User: A histidine is the lone aromatic residue in a patch on Arabidopsis thaliana chloroplastic phosphatase IMPL1. What suits a minibinder there?

Target: VLSEVSDQTRYPRIGAKTTGTISPAHLLEVVELAAKTGAEVVMEAVNKPRNITYKGLSDLVTDTDKASEAAILEVVKKNFSDHLILGEEGGIIGDSSSDYLWCIDPLDGTTNFAHGYPSFAVSVGVLYRGNPAAASVVEFVGGPMCWNTRTFSATAGGGALCNGQKIHVSKTDAVERALLITGFGYEHDDAWSTNMELFKEFTDVSRGVRRLGAAAVDMCHVALGIAESYWEYRLKPWDMAAGVLIVEEAGGAVTRMDGGKFSVFDRSVLVSNGVLHPKLLERIAPATENLKSKGIDFSLWFKPEDYHTEL

Starting binder: SPELKEKAEELQEQARELMERAYYLDKEGDYEEALELYKEAIELLLQALRLETDPWERRDIEARIEIHMERAERLKELIEEEAEQ

Model: Every structure and outcome here is computed, so each verdict reflects a modelled interface rather than an experiment.

User: Binder Met19 rests against target Glu29, and binder Tyr24 grazes target Pro24. Does Met19Asn with Tyr24Met retain, exceed or fall short of the starting design's binding?

Model: It is predicted to fall far short, with no reliable binding position. Weaker nonpolar packing by the binder's first helix may be responsible, but neither mutation is isolated.

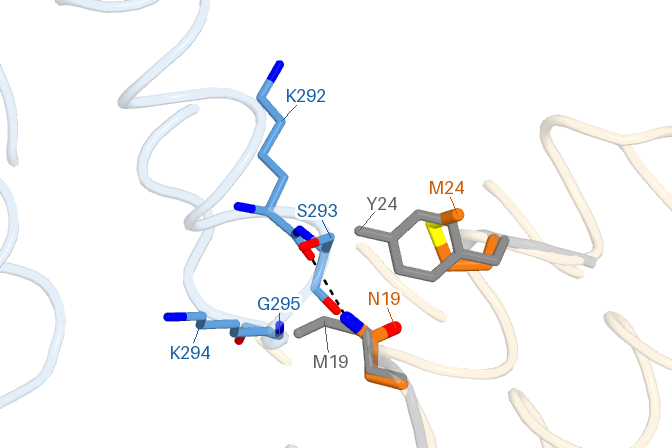
Met19Asn and Tyr24Met near target Lys292, Ser293, Lys294 and Gly295, with the old binder overlaid on the new pose, old side chains gray, new ones orange and target residues blue. These views use one predicted model apiece and draw its polar contacts as dashes; a bond that most other predictions lack is treated as absent in the text.

User: Binder Glu20 hydrogen-bonds to target Ser23, and binder Arg59 forms a salt bridge with target Glu40. What is the effect of Glu20Ser with Arg59Tyr?

Model: Negative, strongly so in the prediction. No convincing complex emerges, perhaps because two binder helices each give up a polar anchor.

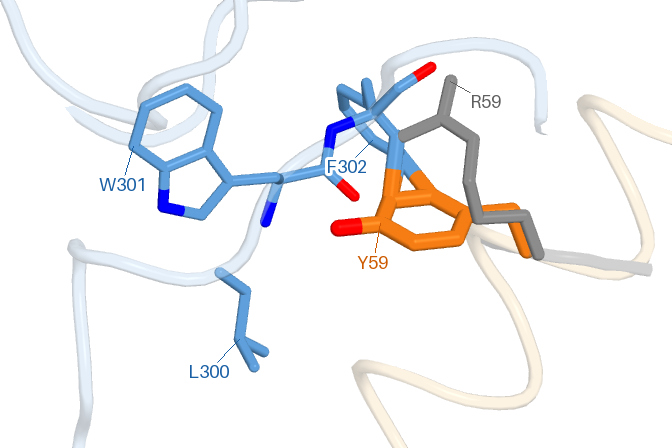
Arg59Tyr near target Leu300, Trp301 and Phe302, with the old binder overlaid on the new pose.

User: Binder Glu70 pairs with target Lys36 and touches target Asn163. Would adopting Glu70Gln, plus Tyr24Trp beside target Pro24, improve on the start?

Model: Yes, a predicted improvement, and this design becomes the current lead. Trp24 settles against Pro24, while Gln70 keeps the Asn163 contact without the salt bridge. Binder Arg64 loses its hydrogen bond to target Asn79. The broader ring plausibly covers proline better, though either mutation could supply the gain.

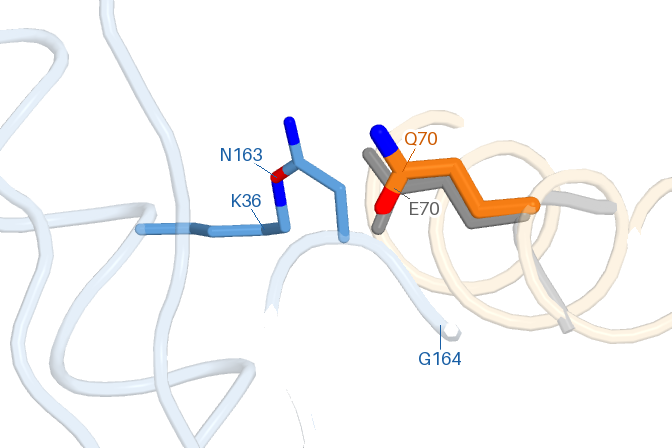
Glu70Gln with target Lys36, Asn163 and Gly164.

User: Binder Lys27 only brushes target Gly157 and Gly158. Does Lys27Asn match, beat or trail the current lead?

Model: It trails badly in predicted binding, and its placement is uncertain. Such faint contacts hardly explain that, though lost length or charge might.

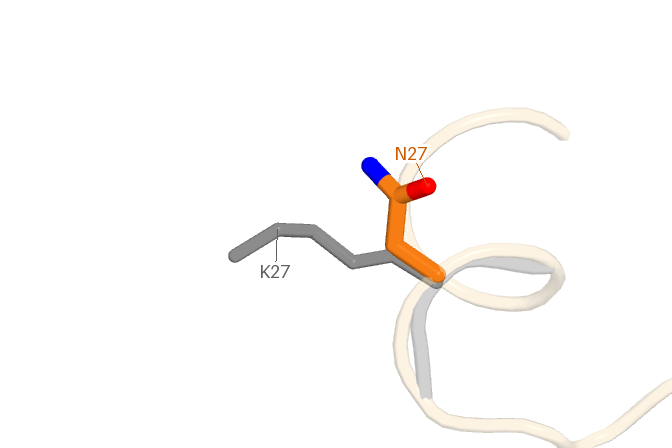
Lys27Asn, with the old binder overlaid on the new pose and no target residue near enough to draw.

User: What is the effect of Lys27His, facing the same glycine loop?

Model: Negative, as modelled. His27 hydrogen-bonds to the backbone of target Gly157 and touches Gly158. Other contacts shift: binder Arg64 regains target Asn79, while binder Glu20 loses its bond to target Ser23. A shorter side chain may reach the loop only at a cost elsewhere.

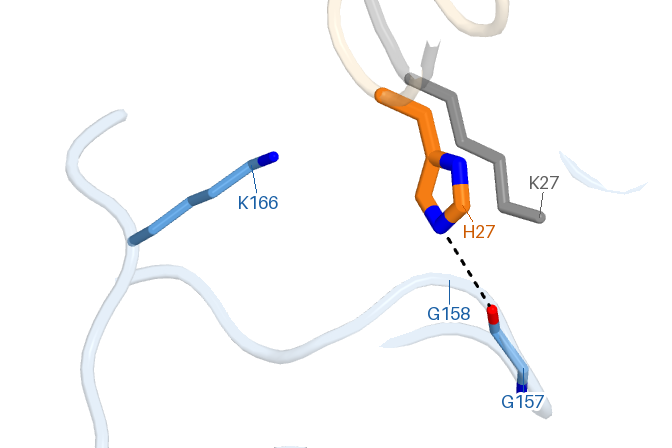
Lys27His with target Gly157, Gly158 and Lys166.

User: Binder Arg64, on the third helix, forms a salt bridge with target Glu29. Would switching to Arg64Lys help?

Model: No, a large predicted setback, without a dependable pose. Lysine keeps the charge, so arginine's reach or its flat, hydrogen-bonding guanidinium group probably matters.

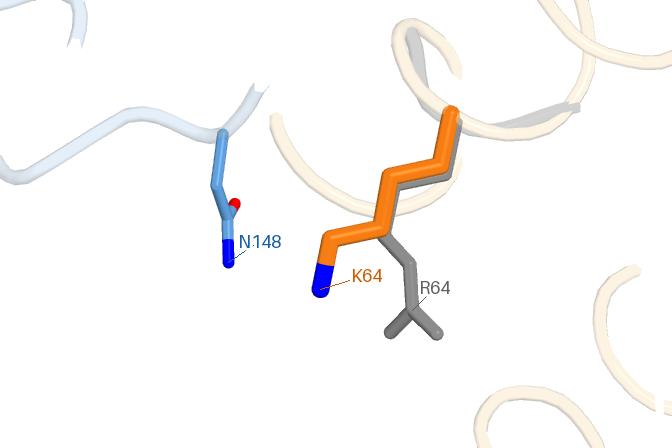
Arg64Lys near target Asn148, with the old binder overlaid on the new pose.

User: Binder Trp24 and Gln70 lie against target Pro24 and Asn163, respectively. Does Trp24Met with Gln70Glu retain, exceed or fall short of the current lead's binding?

Model: It is expected to fall far short, and no clear arrangement emerges. Losing the ring over the proline may hurt, but the restored negative charge could contribute.

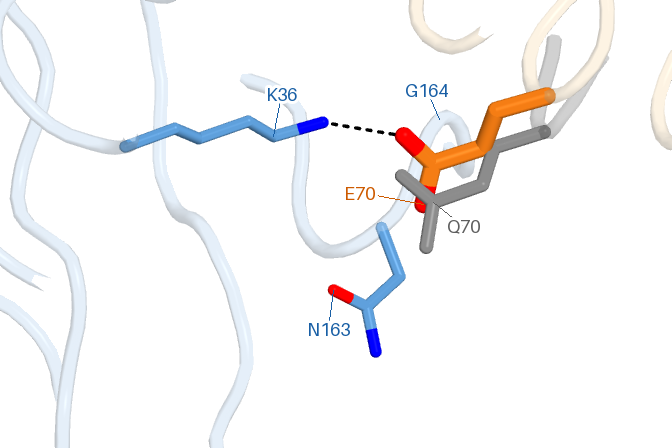
Gln70Glu with target Lys36, Asn163 and Gly164.

User: Binder Arg16 leans on target His26. What is the effect of Arg16His combined with Gln70Glu, next to target Asn163?

Model: Sharply negative in the prediction, leaving the pose unresolved. Both designs restoring Glu70 fare poorly, which casts suspicion on it, but each carries a second mutation.

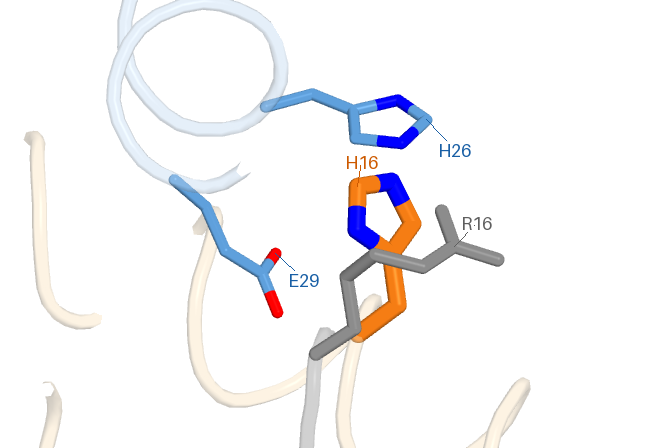
Arg16His with target His26 and Glu29.

User: Binder Lys27 still just skims the target's glycine loop. Would Lys27Arg improve the current lead?

Model: Yes, a large predicted improvement, and it is carried forward. Arg27 hydrogen-bonds to the backbone of target Gly157 and lies against both glycines. Histidine makes that bond too, so the bond alone is insufficient. Long, positive side chains seem preferred over asparagine and histidine, with arginine engaging the exposed backbone better than lysine.

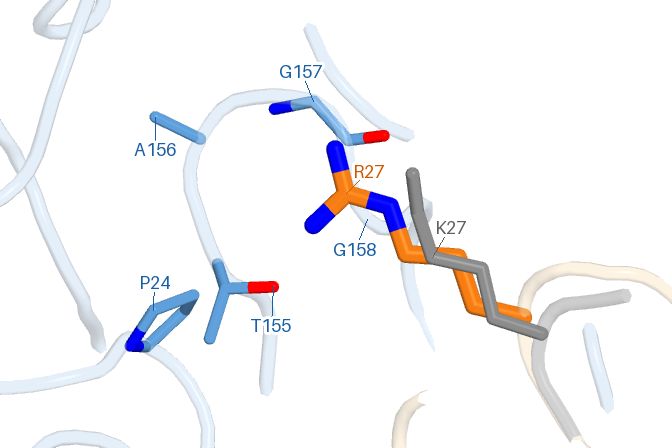
Lys27Arg with target Pro24, Thr155, Ala156, Gly157 and Gly158.

User: Binder Arg64 now touches target Leu33 while pairing with Glu29, which binder His68 scarcely reaches. What does Arg64Phe with His68Asn do?

Model: Negative, heavily so as computed. The binder has no trustworthy placement, possibly because Glu29 loses its charged partner, though the two mutations cannot be separated here.

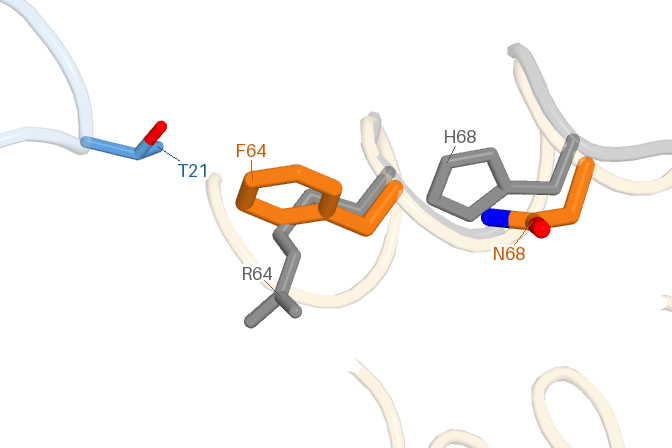
Arg64Phe and His68Asn near target Thr21, with the old binder overlaid on the new pose.

User: Binder Arg71 hydrogen-bonds to the backbone of target Gly164. Is Arg71Gln a worthwhile swap?

Model: No, a major predicted setback, with no well-defined complex. Glutamine is shorter and neutral, so it may miss that loop or forfeit attraction to nearby acidic residues.

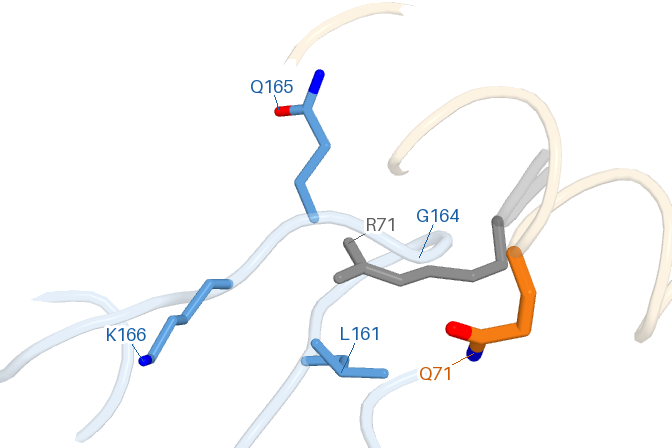
Arg71Gln with target Leu161, Gly164, Gln165 and Lys166.

User: Binder Asp60 touches target Leu33 and pairs with target Lys78. Does Asp60Tyr, with His68Tyr at the fringe of target Glu29, match, exceed or trail the current lead?

Model: It far exceeds it in predicted binding, and both mutations are kept. Tyr60 presses against Leu33 and Lys78 and hydrogen-bonds to target Asn79, while Tyr68 touches and hydrogen-bonds to Glu29. Binder Met19 and Glu20 gain contact with target Ala25, although binder Arg71 loses its backbone bond. The tyrosines probably help by combining broad rings with polar tips, but their separate shares are unknown.

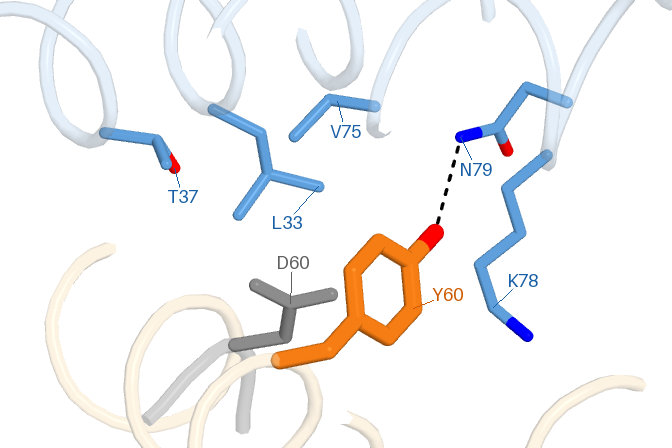
Asp60Tyr with target Leu33, Thr37, Val75, Lys78 and Asn79.

User: Binder Arg64 still pairs with target Glu29 and touches Leu33. What is the effect of Arg64Phe alone?

Model: Negative, by a wide predicted margin. Phe64 touches both residues but cannot form the salt bridge. Binder Arg16 pairs with Glu29 instead, and binder Arg59 loses its bridge to target Glu40. Together with the lysine result, this suggests that position 64 needs both arginine's charge and its shape.

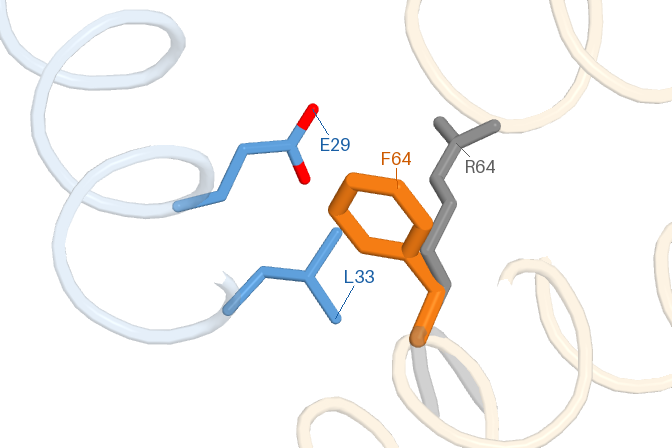
Arg64Phe with target Glu29 and Leu33.

User: Binder Gln70 meets target Asn163, and binder Arg74 lies along target Gly164 and Gln165. Would Gln70Tyr with Arg74Gln improve the current lead?

Model: No, a predicted setback. Tyr70 keeps the Asn163 contact and Gln74 bonds to that residue's backbone, but binder Tyr23 loses target Pro24, Leu28 and Thr155. Adjusting the third helix may loosen the first.

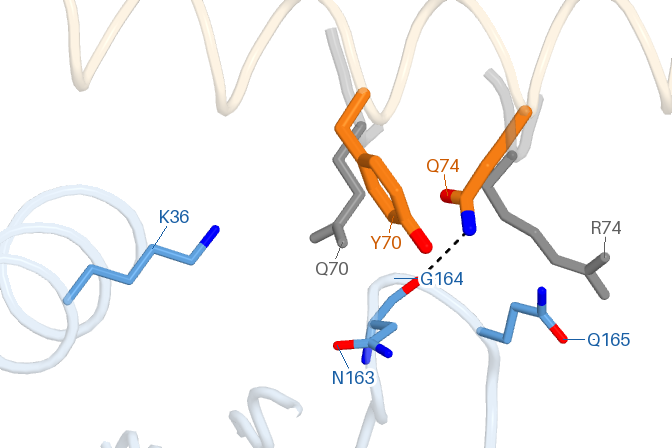
Arg74Gln and Gln70Tyr with target Lys36, Asn163, Gly164 and Gln165.

User: Which design ranks highest?

Model: The one carrying Tyr24Trp, Lys27Arg, Asp60Tyr, His68Tyr and Glu70Gln. Its interface is confidently modelled, and its predicted binding is far better than the start's.

Sequence: SPELKEKAEELQEQARELMERAYWLDREGDYEEALELYKEAIELLLQALRLETDPWERRYIEARIEIYMQRAERLKELIEEEAEQ

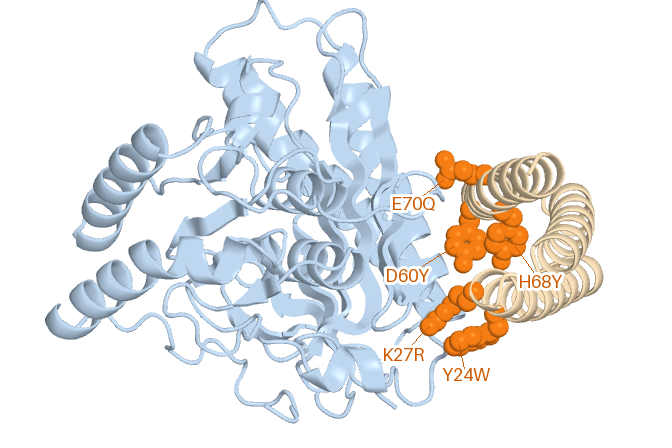
The whole final complex, with the target pale blue, the binder pale orange and side chains that differ from the start as orange spheres.

User: What does this target want from a binder?

Model: On the binder's first helix, the predictions favor aromatic rings at 23 and 24 around target Pro24, and arginine at 27 to reach the backbone of target Gly157.

On the third helix, they favor arginine at 64 for target Glu29, flanked by tyrosines at 60 and 68 that both pack and hydrogen-bond. They also favor arginine at 71, which ends up paired with target Glu32. Neutral glutamine fits at 70, though its support is shared with Trp24, just as the two new tyrosines are supported only as a pair.

They disfavor shortening binder Arg27 or Arg71 and replacing Arg64, even with lysine. Mutations at binder positions 16, 19, 20, 59 and 74 also warrant caution, although each appears only alongside another change.